Designing an antibody Fv against ZapC

An arginine stood out in this site on the cell division protein ZapC from Idiomarina loihiensis. It lay on a loop beside a hydrophobic patch formed by a helix and a strand, in otherwise largely acidic surroundings.

Target sequence: MESESHWLWLFNTESGKLSVKLSDTDVFDTPYKPSQLVNIHFNEQMMDIEDATTFQIVSETLEAYPADKMPCAPQNAALNATAWCRFGRPQMPQSWHFQKSDISEWPLERRLCELNSGFDQGLFLILDTDDEFATCLLLSEGMQLSAIKSLRQYHVIKVTLNRLLPATVDLALSAQSNWGQQLA

Starting binder: VH: QVQLVQSGAEVKKPGASVKLSCKASGYTFTEYYINWVRQAPGKGLEWIARIYPGSGSTYYNEKFKGRATLTADKSTSTAYMQLSSLRSEDTAVYFCARDTPAYFLKGYFDYWGQGTTVTVSS VL: DIVMTQSPSSLSASVGDRVTITCKASQGISSYVAWYQQKPGKAPKALIYSASTLQSGVPDRFTGSGSGTDFTLTISSLQPEDFADYFCQQHNSYPLTFGGGTKVEIK

In silico complex, binder last:
């Protein structure tokens, strides 16, 4: 997918909608409200090389998983991840929604995680971590956080590392790899 | 313009310690990781460790854990690496390098210091 | 630890030649690969990140490609200033690891 040469950021001040113009006829709408965004004072703005790189590497990371194990289209997740990396408002941690784990370190190669609210367990893409916190984008179609609050797909939450769980899809792929090696 | 300026050459005996410095300028020191990499004569590059000066958080290659200690001084924008119990195989040029802040680019070094030669001999 | 196997270890070329350097990772690393140039007595200089993205200020005769385990750095028309050592580096996982290097010499 060629994104970097002719994709545009669009911001409609009346509707408050952040979108990507993919072609003359294709527009991708992000789900983010203006209150969640920064640096949105434009009508049209070209995607830069960093945006295109983020889109590419997130797409490739997610496409490495079997399609039937993923709750979303990799391209949609990558577009929203790119949008959040560029325009997302810095998040305050909201770890209290999630059950603690035994994790004190998170391997750099694990770009997916799961979080457990006690009501639901969702699959997330990690957008950033600084050894204390992780900024996570929901890949699952929705996730109940409490009796009265839920997180919608592609929305972002920040948590301490001791809330992260290994993603089930990563555990399943590791088990398949070990099984294949033992058959020799 | 981004610069990483390192301390001068060191000659040490086996068993000693060395503390190297890396002074950053031209960017916000607390917002980027500083990594340490070494290159023995005629050899490739070997990653030692990194520090996030904003929080002081560190991560070490297991090969150097227990011998290497990374610190940072925010007031002088200077990162430090102390390496203890030096051996002859620690003879190398030691570089500091800046990591980019984006998660998907972590571990990529966009700017490097000029290097500090450490020679360990009896 | 992810082993980066770089080849060739050295090559001789003339100005104007097309030069290709390869790196193979011991396991899949997606596009988490960087390339560096190092001249004698100098620090490495960043060329390419994310396998194919050119660092600012690097001439477009440098091209990176590959994904998964096999990666290539290409110099489309070698210039006098390109005679140097080249290293690949994976940034998929800790510990960060480098290829053994490729010395590009004038023929």
């Amino acid at each position: 997918m060629e994104s970097e040469s002719h994709w545009l950021w669009l911001f409609n001040t009346e509707s408050g909608k952040l979108s990507v113009k993919l072609s003359d006829t294709d527009v991708f709408d992000t789900p983010y409200k203006p209150s969640q965004l920064v640096n949105i004072h434009f009508n049209e703005q070209m995607m830069d090389i960093e945006d295109a790189t983020t889109f590419q590497i997130v797409s490739e990371t997610l496409e490495a998983y079997p399609a039937d194990k993923m709750p979303c289209a990799p391209q949609n997740a990558a577009l929203n991840a790119t949008a959040w990396c560029r325009f997302g408002r810095p998040q305050m941690p909201q770890s209290w929604h999630f059950q603690k784990s035994d994790i004190s370190e998170w391997p750099l190669e694990r770009r997916l995680c799961e979080l457990n609210s006690g009501f639901d367990q969702g699959l997330f893409l990690i957008l950033d971590t600084d050894d204390e916190f992780a900024t996570c984008l929901l890949l699952s179609e929705g996730m109940q956080l409490s009796a009265i609050k839920s997180l919608r797909q592609y929305h972002v939450i920040k948590v301490t590392l001791n809330r992260l769980l290994p993603a089930t899809v990563d555990l399943a792929l590791s088990a398949q790899s070990n099984w294949g090696q033992q058959l020799a | 313009q981004v610069q990483l300026v390192q301390s001068g050459a060191e000659v040490k005996k086996p068993g000693a310690s060395v503390k190297l410095s890396c002074k950053a300028s031209g960017y916000t020191f607390t917002e980027y990781y500083i990594n340490w990499v070494r290159q023995a004569p005629g050899k490739g590059l070997e990653w030692i460790a990194r520090i996030y000066p904003g929080s002081g958080s560190t991560y070490y290659n297991e090969k150097f854990k227990g011998r290497a200690t990374l610190t940072a001084d925010k007031s002088t924008s200077t990162a430090y690496m102390q390496l203890s119990s030096l051996r002859s195989e620690d003879t190398a040029v030691y570089f500091c390098a800046r990591d980019t802040p984006a998660y998907f680019l972590k571990g990529y070094f966009d700017y490097w210091g000029q290097g500090t030669t450490v020679t360990v001999s009896s | 630890d992810i082993v980066m196997t770089q080849s060739p270890s050295s090559l001789s070329a003339s100005v104007g030649d097309r030069v290709t350097i390869t790196c193979k990772a011991s396991q899949g690393i997606s596009s988490y690969v960087a390339w560096y140039q190092q001249k004698p007595g100098k620090a490495p200089k960043a060329l390419i990140y994310s396998a194919s993205t050119l660092q600012s200020g690097v001439p477009d005769r440098f091209t990176g490609s590959g994904s998964g385990t096999d990666f290539t750095l290409t110099i489309s028309s070698l210039q006098p200033e390109d005679f140097a050592d080249y290293f690949c580096q994976q940034h998929n996982s800790y510990p960060l690891t480098f290829g053994g290097g490729t010395k590009v010499e004038i023929k």

All structures and effects described here came from computational prediction, not from measurement. HC and LC mark the binder's heavy and light chains, numbered sequentially along each chain rather than by an antibody convention.

At the start, that arginine, ZapC Arg111, touched HC Tyr103, HC Phe104, LC Tyr32 and LC Asn92. HC Phe104, in CDR-H3, also covered the hydrophobic patch of ZapC Ile57, Val58, Leu125 and Leu127. Each mutant was compared with the parent sequence, meaning the best design up to that point.

1. The binder bearing HC T100R+P101G+F104W was predicted to engage ZapC less tightly than the parent sequence did. Within CDR-H3, Arg100 gained a salt bridge to ZapC Glu50, while Gly101 gave up proline's faint contact with ZapC Asp128. HC Trp104 stayed on the patch but traded ZapC Arg111 for Thr54, and LC Asn92 lost a hydrogen bond to that arginine. Glycine may also have loosened the loop, though no swap was isolated.

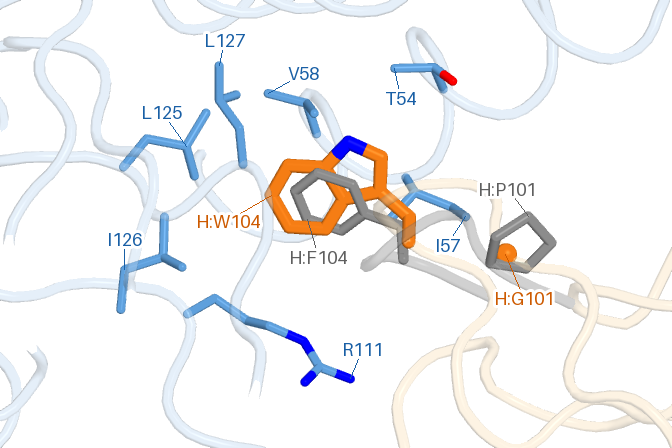
HC F104W and P101G are shown with ZapC Ile57, Arg111 and Leu127, with old side chains gray, new ones orange and target residues blue. Throughout, dashed lines are the polar contacts of just the one model drawn; the text follows the consensus of the predictions, so the two can differ.

2. Once HC F104W + LC S50A+T53Y was introduced, the modelled interaction weakened greatly. HC Trp104 reached ZapC Thr54 but left Leu127. In CDR-L2, Ala50 settled against ZapC Ile57, and Tyr53 exchanged a hydrogen bond to ZapC Thr53 for contact with Gln56. LC Asn92 also lost its hydrogen bonds to ZapC Arg111, so the new packing perhaps failed to repay the polar losses.

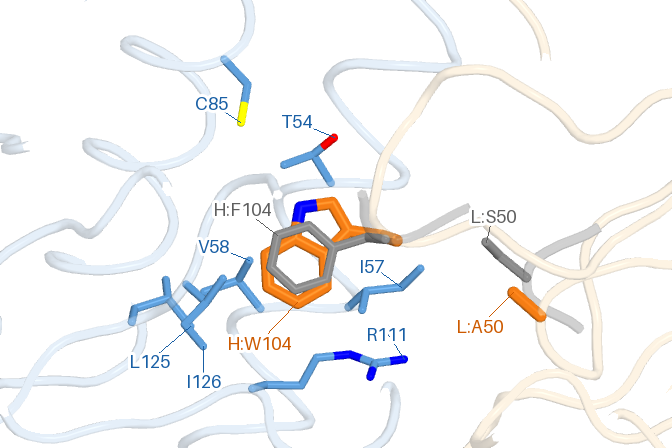
HC F104W and LC S50A are shown with ZapC Thr54, Ile57 and Arg111.

3. Predicted binding, given HC F104W+L105F, dropped sharply. HC Phe104 had covered the hydrophobic patch, whereas HC Leu105 had no lasting contact. The mutant could not be placed reliably on ZapC, so crowding by adjacent bulky rings remained only a conjecture.

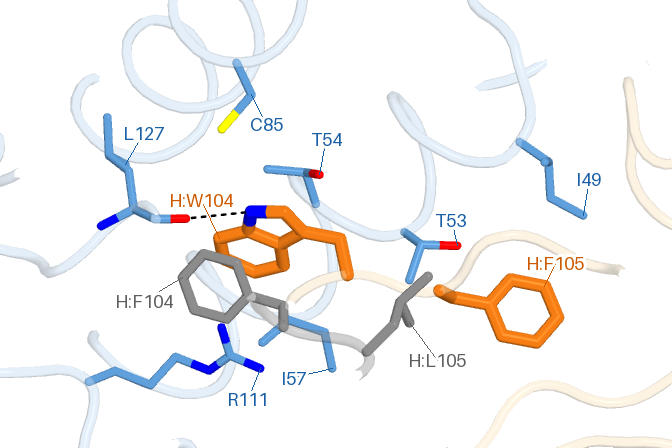
HC F104W and L105F are shown with ZapC Ile49, Thr53, Ile57 and Leu127.

4. In simulations of the complex, the HC A102S mutant was predicted to bind more favorably than the parent sequence. Neither side chain at this CDR-H3 position held onto ZapC, and several polar links disappeared, including the salt bridge from HC Arg50 to ZapC Asp131. The contacts did not explain the gain. This mutant became the parent sequence.

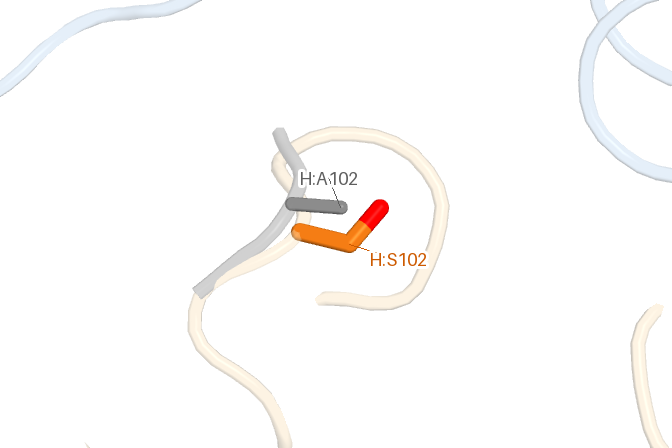
HC A102S is shown, with no ZapC residue near enough to draw.

5. Versus the parent sequence, HC D99E+S102A+F104W was predicted to be a far weaker binder. Of the replaced CDR-H3 residues, only Phe104 had steadily touched ZapC, and the mutant gave no trustworthy arrangement to inspect. Undoing the serine swap may have contributed.

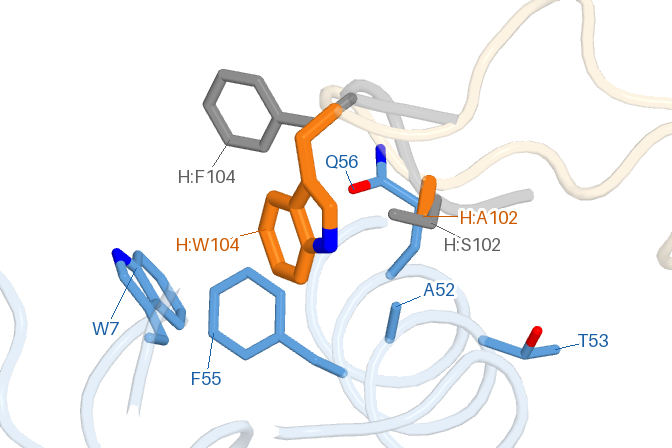
HC F104W and S102A are shown with ZapC Trp7, Phe55 and Gln56, with the old binder superimposed on the new pose.

6. The HC S102G+F104W pair seemed to hurt predicted binding. HC Gly102, like serine, made no lasting contact. HC Trp104 added a hydrogen bond to the backbone of ZapC Ile126, something an indole NH can offer and a phenyl ring cannot, but left Thr54 and Leu127. LC Tyr32 also lost its hydrogen bond to ZapC Thr61. These losses, or the missing serine, may have outweighed the gain.

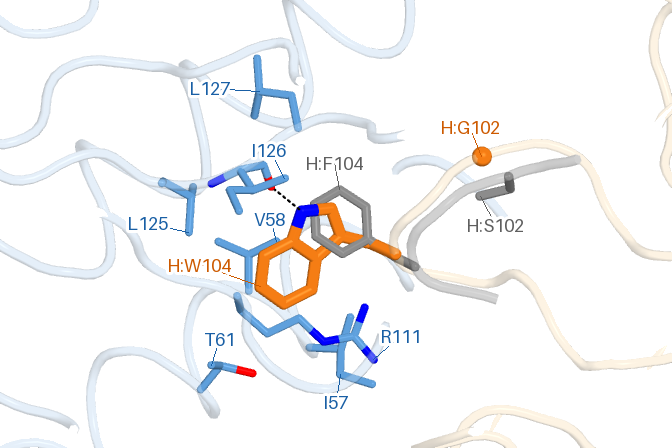
HC F104W and S102G are shown with ZapC Thr61, Arg111 and Ile126.

7. The binder bearing HC P101R+S102A+F104W was expected to engage ZapC far less tightly than the parent sequence did. HC positions 101 and 102 lacked steady contacts before and after. HC Trp104 shifted from ZapC Thr54 and Leu127 toward Arg111 and Leu125, and framework residue LC Tyr49 came away from ZapC Thr53. Removing both proline and serine may have disturbed the shape of CDR-H3.

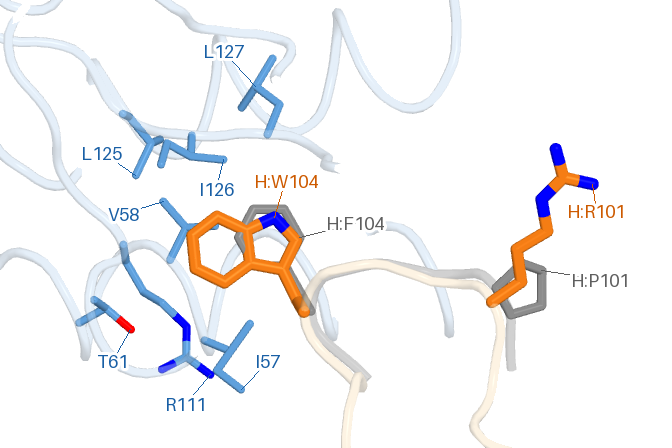
HC F104W and P101R are shown with ZapC Ile57, Arg111 and Leu125.

8. Once HC T100R+S102A+F104W was introduced, the computed interaction weakened. HC Arg100 again formed a salt bridge with ZapC Glu50 where threonine had made no contact, HC Ala102 stayed free, and HC Trp104 shifted as in mutant 7. A complementary charge was apparently not enough to rescue this combination.

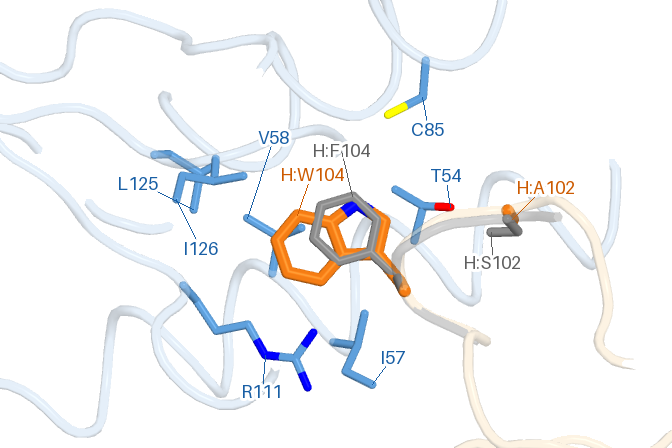
HC F104W and S102A are shown with ZapC Thr54, Val58 and Leu125.

9. Predicted binding, given HC F104W+Y108W + LC L96Y, rose. In CDR-L3, Tyr96 reached ZapC Leu108, which leucine had not, while HC position 108 remained out of contact. HC Trp104 lay against ZapC Ile57, Val58, Thr61, Arg111 and Leu125 and hydrogen-bonded to the Ile126 backbone. It had done the same in mutant 6, so the difference plausibly came from keeping HC Ser102 or from the accompanying swaps. All three swaps were carried forward.

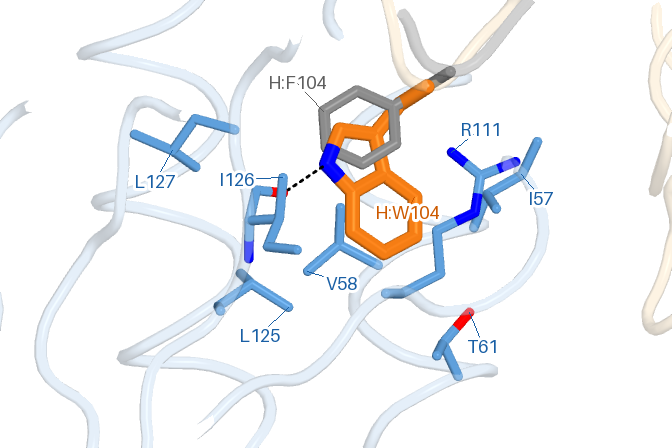
HC F104W is shown with ZapC Ile57, Val58, Arg111 and Ile126.

10. In simulations, the HC S55R+K65Q+S102K mutant was predicted to bind far less favorably than the parent sequence. None of the original residues, in CDR-H2, the framework and CDR-H3 respectively, had steadily touched ZapC. The mutant's placement was too uncertain for contacts to explain the loss.

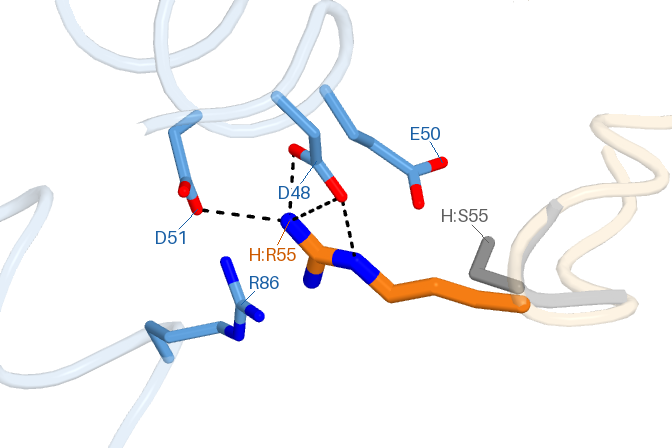
HC S55R is shown with ZapC Asp48, Glu50 and Asp51, with the old binder superimposed on the new pose.

11. Versus the parent sequence, HC Y52K+S57Y+S102R+K106R + LC K24Q was predicted to be a slightly stronger binder. Unlike serine, HC Arg102 formed salt bridges with ZapC Glu50 and Asp51. HC Arg106 paired with ZapC Asp128 and hydrogen-bonded to the Thr129 backbone, where lysine had only grazed Leu108. In CDR-H2, Tyr57 replaced a hydrogen bond to ZapC Asp131 with packing, and HC Arg50 regained its salt bridge there. HC Lys52 and LC Gln24 made no lasting contact. Arginine's long reach and broad charged group likely suited these acids, but the five swaps were tested, and carried forward, together.

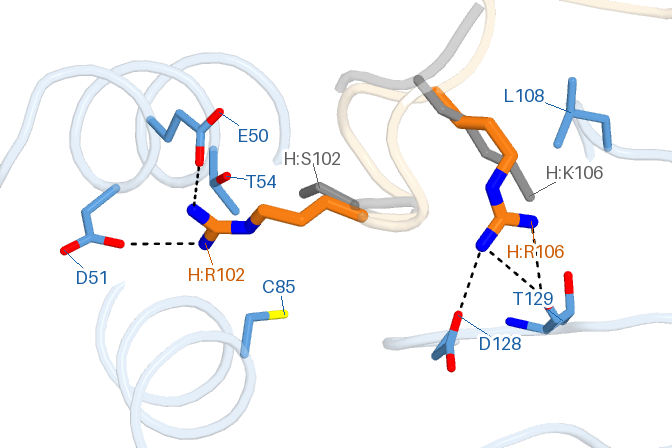
HC S102R and K106R are shown with ZapC Glu50, Asp51, Asp128 and Thr129.

12. The LC Y96V swap seemed not to matter for predicted binding. The shorter valine lost contact with ZapC Leu108, while other contacts rearranged, including a new hydrogen bond from HC Arg102 to ZapC Thr54. The tyrosine ring thus appeared dispensable in this background, although the parent sequence kept it.

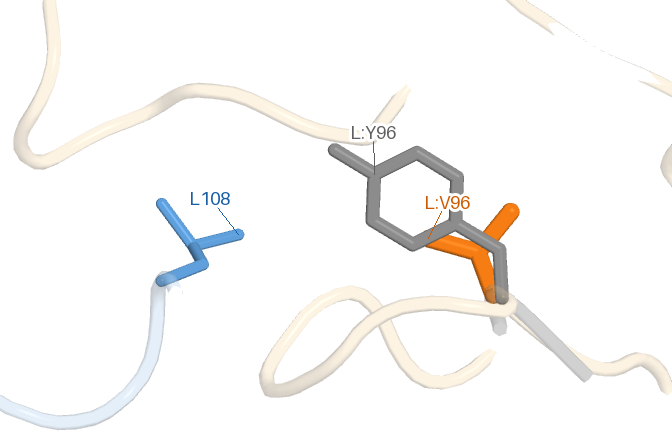
LC Y96V is shown with ZapC Leu108.

13. The binder bearing HC S55R+K65Q was predicted to engage ZapC about as tightly as the parent sequence did. HC Ser55 had only brushed ZapC Asp131, whereas arginine formed a salt bridge with Glu132; HC position 65 stayed out of contact. The new ion pair perhaps only repaid the cost of shedding water, and neither swap was kept. The result cast suspicion on HC S102K in mutant 10, although the backgrounds differed.

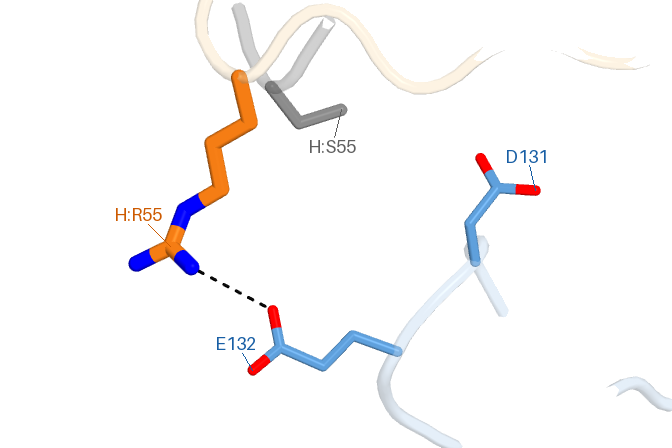
HC S55R is shown with ZapC Asp131 and Glu132.

14. Once LC T53L was introduced, the modelled interaction weakened. This CDR-L2 threonine had rested on ZapC Ile49 and hydrogen-bonded to ZapC Thr53. Leucine touched both but had no hydroxyl for the bond, and LC Ser31 also lost its hydrogen bond to ZapC Glu60. As mutant 2 had hinted, a small polar side chain seemed to suit this spot.

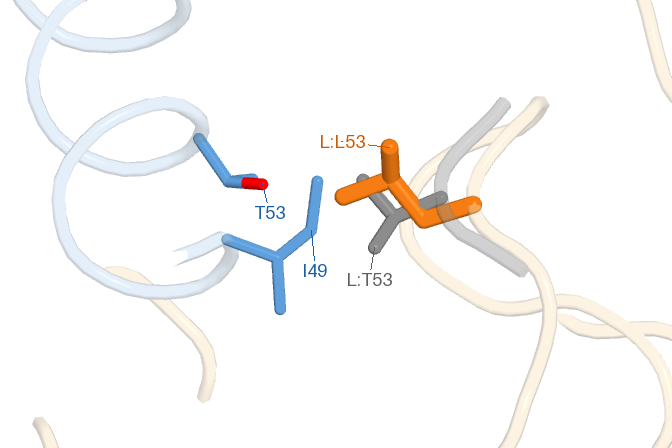
LC T53L is shown with ZapC Ile49 and Thr53.

The best design overall was mutant 11, predicted with a confident interface to bind far better than the start. It carried HC Y52K+S57Y+A102R+F104W+K106R+Y108W and LC K24Q+L96Y.

Final binder: VH: QVQLVQSGAEVKKPGASVKLSCKASGYTFTEYYINWVRQAPGKGLEWIARIKPGSGYTYYNEKFKGRATLTADKSTSTAYMQLSSLRSEDTAVYFCARDTPRYWLRGWFDYWGQGTTVTVSS VL: DIVMTQSPSSLSASVGDRVTITCQASQGISSYVAWYQQKPGKAPKALIYSASTLQSGVPDRFTGSGSGTDFTLTISSLQPEDFADYFCQQHNSYPYTFGGGTKVEIK

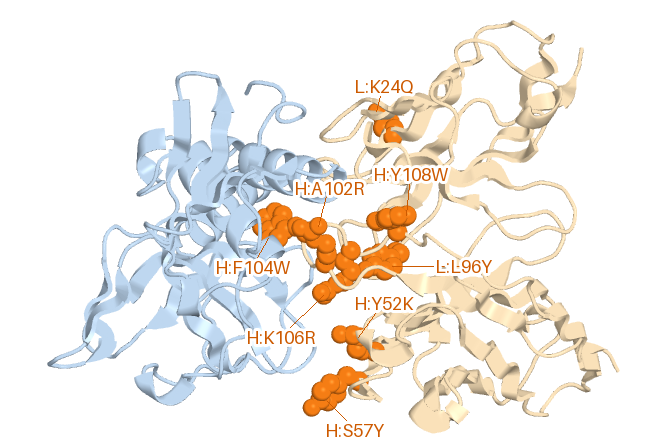
The whole final complex is shown with ZapC pale blue, the binder pale orange and side chains that differ from the start as orange spheres.

The predictions favored an aromatic CDR-H3 core flanked by positive charge. HC Tyr103 lay against ZapC Leu108 and Arg111, while HC Trp104 covered the hydrophobic patch and bonded to the strand's backbone. Tryptophan there was never tested alone, and it entered only alongside HC Ser102, HC Trp108 and LC Tyr96. Around this core, arginines at HC 50, 102 and 106 met ZapC Asp131, Glu50 with Asp51, and Asp128, respectively. Small hydroxyl side chains at LC 31 and 53 bonded to the target's helix, whereas LC 96 accepted tyrosine or valine.

The predictions disfavored bulky replacements for LC Thr53, as well as combinations that altered HC 99 to 101, put phenylalanine at HC 105, or put alanine, glycine or lysine at HC 102. They did not reward every added salt bridge: mutants with arginine at HC 55 or 100 could reach an acid on ZapC without any gain in predicted binding.